Mouse small ubiquitin-related modifier 2 presents a binder with a largely acidic site, where loops rich in aspartate and glutamate lie beside a few hydrophobic side chains and an arginine. Covering such a surface displaces water from charged groups, so an antibody must repay that cost with hydrogen bonds, salt bridges and close packing.

Target sequence: MADEKPKEGVKTENNDHINLKVAGQDGSVVQFKIKRHTPLSKLMKAYCERQGLSMRQIRFRFDGQPINETDTPAQLEMEDEDTIDVFQQQTGG

Starting antibody Fv: VH: QVQLVQSGAEVKKPGASVKVSCKAFGYTFTIGFMHWVRQAPGQGLEWVGWILFGIGRTNYAQKFQGRVTMTRDTSISTAYMELSRLRSDDTAVYYCARRERNQPGFGIWGQGTMVTVSS VL: DIQMTQSPSSVSASVGDRVTIACRASESISNYLNWYQQRPGKAPQLLIYAASTLQSGVPSRFSGSGSGTDFTLTINSLQPEDFATYYCQQDLYFPQTFGGGTKLEIK

Structure prediction before any mutation:
Amino acid sequence: MADEKPKEGVKTENNDHINLKVAGQDGSVVQFKIKRHTPLSKLMKAYCERQGLSMRQIRFRFDGQPINETDTPAQLEMEDEDTIDVFQQQTGG
Amino acid sequence: QVQLVQSGAEVKKPGASVKVSCKAFGYTFTIGFMHWVRQAPGQGLEWVGWILFGIGRTNYAQKFQGRVTMTRDTSISTAYMELSRLRSDDTAVYYCARRERNQPGFGIWGQGTMVTVSS
Amino acid sequence: DIQMTQSPSSVSASVGDRVTIACRASESISNYLNWYQQRPGKAPQLLIYAASTLQSGVPSRFSGSGSGTDFTLTINSLQPEDFATYYCQQDLYFPQTFGGGTKLEIK
Repeated sequence: MADEKPKEGVKTENNDHINLKVAGQDGSVVQFKIKRHTPLSKLMKAYCERQGLSMRQIRFRFDGQPINETDTPAQLEMEDEDTIDVFQQQTGG
Repeated sequence: QVQLVQSGAEVKKPGASVKVSCKAFGYTFTIGFMHWVRQAPGQGLEWVGWILFGIGRTNYAQKFQGRVTMTRDTSISTAYMELSRLRSDDTAVYYCARRERNQPGFGIWGQGTMVTVSS
Repeated sequence: DIQMTQSPSSVSASVGDRVTIACRASESISNYLNWYQQRPGKAPQLLIYAASTLQSGVPSRFSGSGSGTDFTLTINSLQPEDFATYYCQQDLYFPQTFGGGTKLEIK
């Protein structure tokens, strides 16, 4: 009944890197590996380059909150496999 | 298994302050954003603000700016909400709440703390 | 701030009935809409997130639909434990805001 699959070492034990998912409004998901103390602006720029998008026209949020360019995964208490949401900029709200 | 346990009911006079605690149990990961939501008797839910547990950053609803202070003690996994200059319309149940990992919405709630402000 | 308007404010229904509760946002919130159930004397409990995704453990008689500004919570075949107050909440824009609630009472 219970099936415990072998796992690689837990990524949080490494403490240097985590895997983050970036989810678009269209249901797309792109994965990034980033050091916990690296500014998330690096990830945001990489996402925009990969997707052909402008940083000006989209916003990044974690746990419903805007991500500042200088925020790091450690500062936002992100954990391995956490999701960052991407939205189009909207007027009036 | 994740659980939020709040401090007990409080009765206060107008002008006083109250500090409600919310202790987290059963976490194998960081606590993250802890939200506070209140509910006056017979009324709806009102978001008060959040604290980002690790670094202590806060964000408050405009209505509570200047009267609410959210803090935490990371050594005992406990968040606090203090509301000052209490008025009778601050009578409410105060809840701490948070999202489950990678899931929208408040999936985890404390049991609530009744704060009664009466002259 | 995004205003969330629920209707009706209360509804009276019998066990077995189908009940529909509406929630309207003052601006488009895409699918960033959550539903909560609150039984008397208890903390709210998440029922539905992202407009239509059921929280783990929620019975399939609950369903959510809508996107943009108009959202609906539907309860098929109402059960005694479903008599409670229901709240919608948007979590796209700061500050997150709740609807005023819909009280579901037994007829």

Antibody residues are marked HC (heavy chain) or LC (light chain) and numbered sequentially along each chain; unmarked residues belong to the target. All structures and effects described here come from computation and interface scoring, not from experiment. Each variant is built on the baseline, the best design so far, and compared with it.

## Variant 1: HC 31, 32, 55 and LC 96

The swaps are HC isoleucine 31 to aspartate, HC glycine 32 to arginine, HC isoleucine 55 to threonine and LC glutamine 96 to phenylalanine. Initially, HC Ile31 grazes Glu77, the HC Gly32 backbone hydrogen-bonds to Glu77, HC Ile55 rests against Gln75, and LC Gln96 brushes Gln65.

The variant is far inferior by the score and is discarded. No reliable pose emerges, so contacts cannot identify the cause.

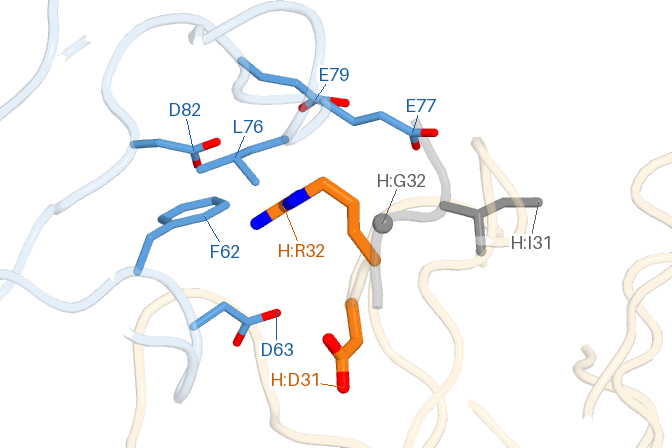
HC glycine 32 to arginine and HC isoleucine 31 to aspartate near Glu77, Glu79 and Asp82, with old side chains gray, new ones orange and target residues blue. These views use one predicted model apiece and draw its polar contacts as dashes; the discussion ignores those that don't recur across predictions.

## Variant 2: HC 29, 52, 99 and LC 32

This variant changes HC phenylalanine 29 to tyrosine, HC leucine 52 to asparagine, HC arginine 99 to histidine and LC tyrosine 32 to valine. HC Phe29 lies against Glu79, HC Leu52 covers Leu76 and Glu77, HC Arg99 forms a salt bridge with Asp63, and LC Tyr32 grazes Gln25 and Phe87.

Binding is predicted to weaken greatly, and the baseline stands. The pose is uncertain, although giving up both hydrophobic packing and a salt bridge is a plausible cause.

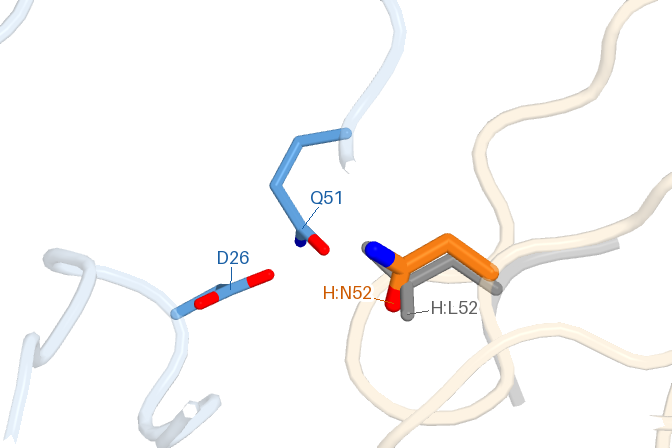
HC leucine 52 to asparagine with Asp26 and Gln51, the old binder overlaid on the new pose.

## Variant 3: HC 29, 33, 52 and LC 96

HC phenylalanine 29 to tyrosine now accompanies HC phenylalanine 33 to tyrosine, HC leucine 52 to glycine and LC glutamine 96 to glutamate. HC Phe33 sits against Phe62, Asp63 and Gln65; the others make the contacts already described.

These swaps are predicted to destabilize the complex severely, and none is kept. Without a dependable pose, their effects cannot be separated.

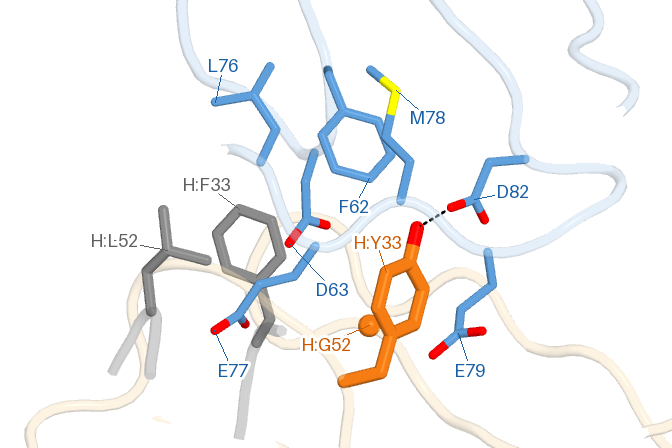
HC phenylalanine 33 to tyrosine and HC leucine 52 to glycine with Phe62, Asp63, Leu76 and Glu77.

## Variant 4: HC 29 and LC 32

The swaps are HC phenylalanine 29 to lysine, beside Glu79 in CDR-H1, and LC tyrosine 32 to phenylalanine, at the edge of Gln25 and Phe87 in CDR-L1.

Far superior by the score, this variant becomes the baseline. HC Lys29 still lies against Glu79, LC Phe32 packs against Phe87, and HC Asn102 gains a hydrogen bond to Asp82. Lysine probably suits the acidic surroundings, though no salt bridge appears and this pair alone cannot assign credit.

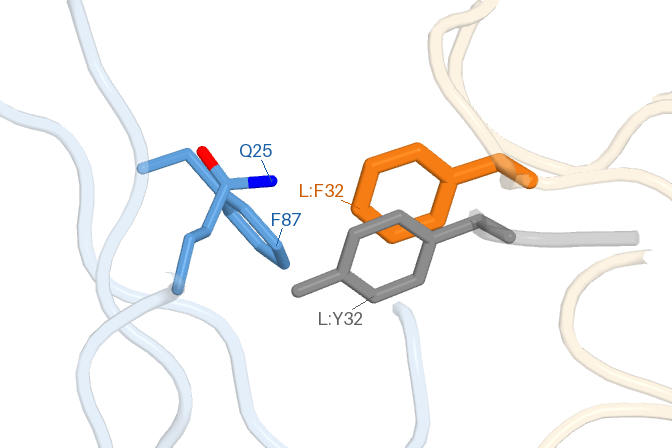
LC tyrosine 32 to phenylalanine with Gln25 and Phe87.

## Variant 5: HC 52 and LC 91, 93, 94

HC leucine 52 to glycine joins LC aspartate 91 to glutamate, LC tyrosine 93 to glutamate and LC phenylalanine 94 to alanine. HC Leu52 covers Leu76 and Glu77, the LC Asp91 backbone bonds to Arg61, and neither aromatic residue has a persistent contact.

The combination is predicted to weaken binding greatly and is dropped. LC Glu91 retains the backbone bond and LC Glu93 pairs with Arg59, but HC Gly52 loses contact, and hydrogen bonds to Glu79 and Asp63 disappear. These losses apparently outweigh the new salt bridge.

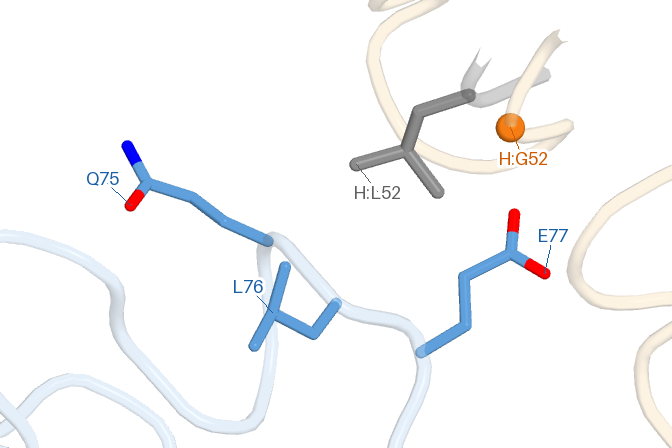
HC leucine 52 to glycine with Gln75, Leu76 and Glu77.

## Variant 6: HC 29

A single swap, HC lysine 29 to phenylalanine, restores the original residue where lysine touches Glu79.

The reversion is far inferior by the score, so lysine stays. HC Phe29 makes no lasting contact, and neighboring HC Thr30 loses its hydrogen bonds to Glu77 and Glu79. This isolates the value of lysine, which may help position CDR-H1 along the acidic loop.

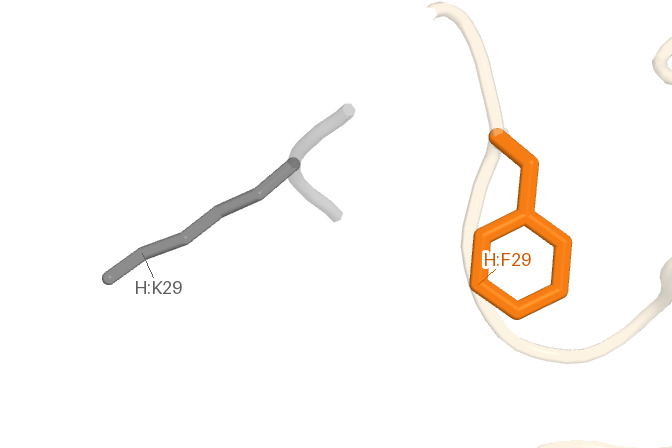
HC lysine 29 to phenylalanine, the old binder overlaid on the new pose, with no target residue near enough to draw.

## Variant 7: HC 32 and 33

HC glycine 32 to arginine is paired with HC phenylalanine 33 to tyrosine. The glycine offers only a backbone bond to Glu77, while the ring meets Phe62, Asp63 and Gln65.

Predicted binding is essentially unchanged, and the baseline is retained. HC Arg32 reaches Phe62 and forms salt bridges with Glu79 and Asp82; HC Tyr33 keeps Asp63 and Gln65. However, HC Arg101 and HC Asn102 lose contacts with Glu79 and Asp82, suggesting that these acids merely exchange partners.

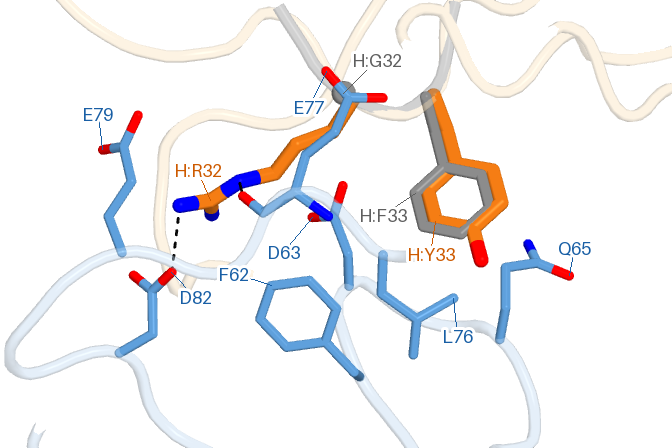
HC glycine 32 to arginine and HC phenylalanine 33 to tyrosine with Phe62, Asp63, Glu79 and Asp82.

## Variant 8: HC 33, 53, 54 and LC 93

The swaps are HC phenylalanine 33 to leucine, HC phenylalanine 53 to lysine, HC glycine 54 to lysine and LC tyrosine 93 to threonine. HC Phe33 meets Phe62, Asp63 and Gln65, HC Phe53 grazes Glu77, HC Gly54 bonds to Glu77 through its backbone, and LC Tyr93 lacks a regular partner.

This set is predicted to destabilize the complex and is not kept. Both lysines hydrogen-bond to Glu77 through their backbones, but HC Lys54 approaches Arg36, and HC Leu33 loses Phe62. Repulsion and reduced packing may both contribute.

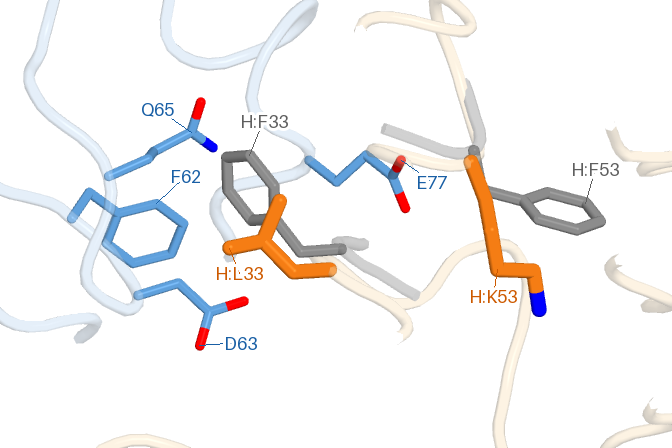
HC phenylalanine 33 to leucine and HC phenylalanine 53 to lysine with Phe62, Asp63, Gln65 and Glu77.

## Variant 9: HC 32, 52 and LC 31, 94

HC glycine 32 to arginine and HC leucine 52 to glycine accompany LC asparagine 31 to arginine and LC phenylalanine 94 to alanine. Both old HC residues touch Glu77, the leucine also Leu76; neither LC residue consistently reaches the target.

By the score the variant is inferior, leaving the baseline in place. HC Arg32 pairs with Asp82, but HC Gly52 and both new LC residues lack steady partners. Lost leucine packing is again a likely cost.

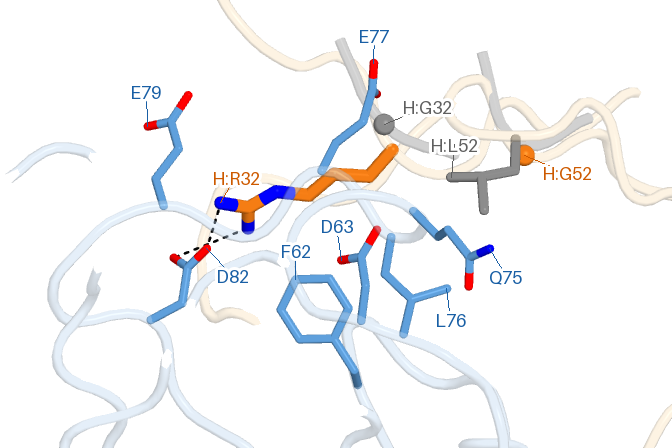
HC glycine 32 to arginine and HC leucine 52 to glycine with Phe62, Leu76, Glu77 and Asp82.

## Variant 10: HC 54

HC glycine 54 to histidine adds a side chain where the CDR-H2 backbone bonds to Glu77.

The swap is predicted to weaken binding, so glycine remains. HC His54 keeps the bond and leans on Glu77, while LC Phe32 loses Phe87. Local contacts do not explain the result; perhaps the added bulk shifts how the antibody sits.

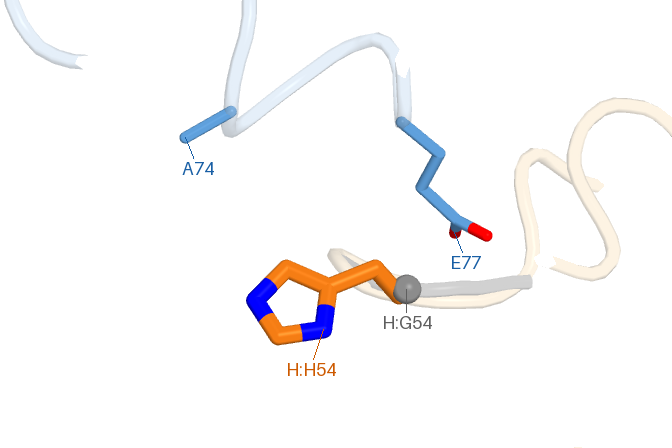
HC glycine 54 to histidine with Ala74 and Glu77.

## Variant 11: HC 52 and LC 92

HC leucine 52 to histidine alters the residue covering Leu76 and Glu77, and LC leucine 92 to aspartate alters one whose backbone bonds to Arg61.

A large destabilization is predicted, and both swaps are rejected. No trustworthy pose is available, though the outcome fits a preference for leucine at HC 52.

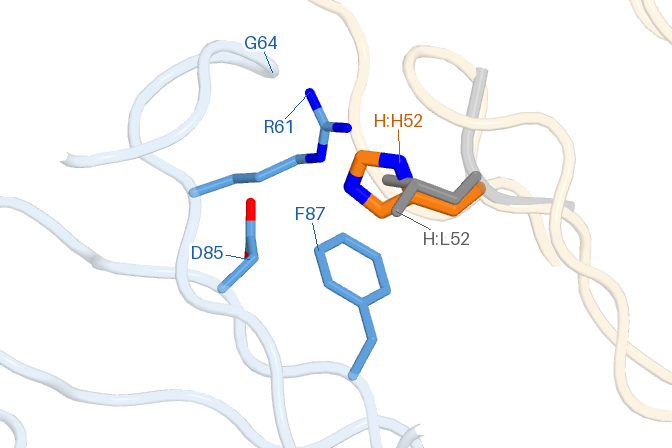
HC leucine 52 to histidine with Arg61, Asp85 and Phe87, the old binder overlaid on the new pose.

## Variant 12: LC 32

LC phenylalanine 32 to tyrosine returns a hydroxyl to the ring lying against Phe87.

The two designs are about equal by the score, and the baseline keeps phenylalanine. LC Tyr32 only brushes Gln25, Arg61 and Phe87, but LC Leu92 resumes packing against Phe87, probably compensating. The gain in variant 4 thus appears to come from HC Lys29.

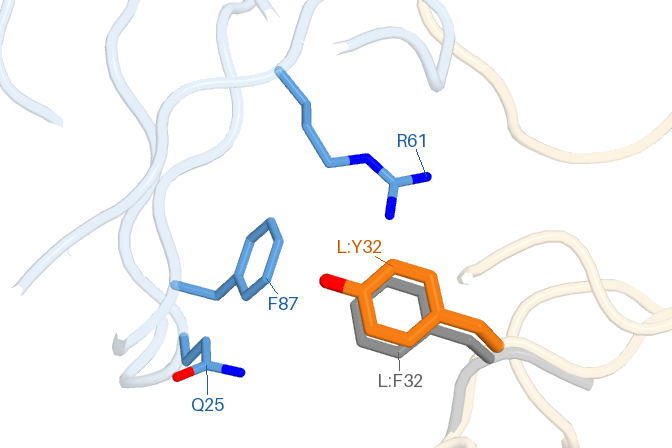
LC phenylalanine 32 to tyrosine with Gln25, Arg61 and Phe87.

## Variant 13: LC 94

LC phenylalanine 94 to threonine replaces a CDR-L3 ring that has no persistent target contact.

This swap is predicted to strengthen binding and enters the baseline. LC Thr94 just reaches Gln65. So light a contact explains little, but a small polar group may suit the neighboring amide better than a bulky ring.

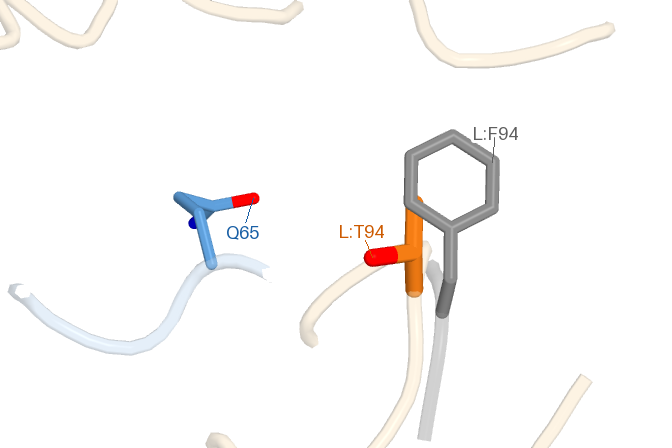
LC phenylalanine 94 to threonine with Gln65.

## Variant 14: HC 32, 33 and LC 32, 94

HC glycine 32 to arginine and HC phenylalanine 33 to tyrosine join LC phenylalanine 32 to tyrosine and LC threonine 94 to asparagine. In the current baseline, HC Gly32 bonds to Glu77, HC Phe33 meets Asp63 and Gln65, LC Phe32 has no stable contact, and LC Thr94 grazes Gln65.

The variant is slightly superior by the score and becomes the baseline. HC Arg32 packs against Phe62, Asp63 and Glu77 and pairs with Asp82, while HC Tyr33 preserves the ring contacts. LC Tyr32 rests on Arg61, and LC Asn94 hydrogen-bonds to Gln65. Lost packing by HC Arg101 and HC Asn102 may limit the gain, which cannot be assigned to any one swap.

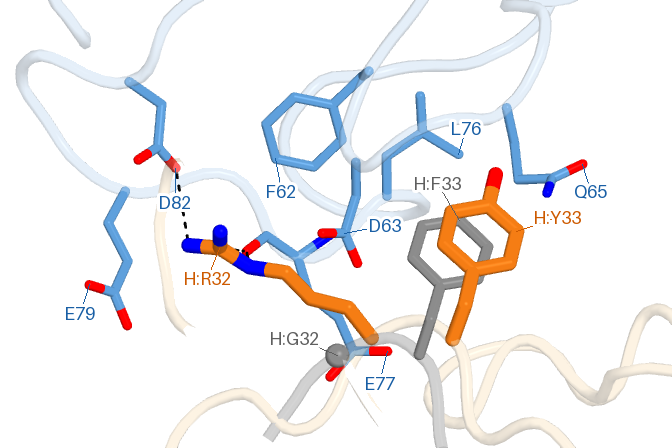
HC glycine 32 to arginine and HC phenylalanine 33 to tyrosine with Phe62, Asp63, Gln65, Glu77 and Asp82.

## What the predictions favor

Variant 14 is the best design overall, far superior to the start by the score. It differs from the start at HC Lys29, HC Arg32, HC Tyr33 and LC Asn94.

Final sequence: VH: QVQLVQSGAEVKKPGASVKVSCKAFGYTKTIRYMHWVRQAPGQGLEWVGWILFGIGRTNYAQKFQGRVTMTRDTSISTAYMELSRLRSDDTAVYYCARRERNQPGFGIWGQGTMVTVSS VL: DIQMTQSPSSVSASVGDRVTIACRASESISNYLNWYQQRPGKAPQLLIYAASTLQSGVPSRFSGSGSGTDFTLTINSLQPEDFATYYCQQDLYNPQTFGGGTKLEIK

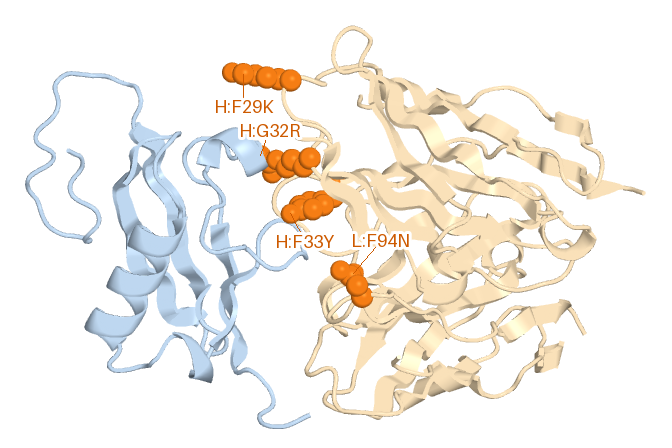
The final complex, with the target pale blue, the binder pale orange and side chains that differ from the start as orange spheres.

The predictions favor basic side chains facing the target's acids: HC Arg57 at Asp71, HC Arg99 at Asp63 and HC Arg101 at Glu79. HC Arg32 is accommodated at Asp82 without a demonstrated benefit of its own. Lysine at HC 29 has the clearest support, although it makes no direct contact in the final model. Backbone hydrogen bonds from HC 31, 32 and 54 hold Glu77, and those from LC 91 and 92 hold Arg61.

Around these polar anchors, the models favor leucine at HC 52 against Leu76, an aromatic ring at HC 33, and a small polar residue at LC 94 that joins HC Trp50 at Gln65. LC 32 accepts either phenylalanine or tyrosine. The predictions discourage bulky residues at HC 54, including a positive charge near Arg36. They also argue against replacing HC Leu52, since every variant that does so is inferior by the score, although each carries other swaps too.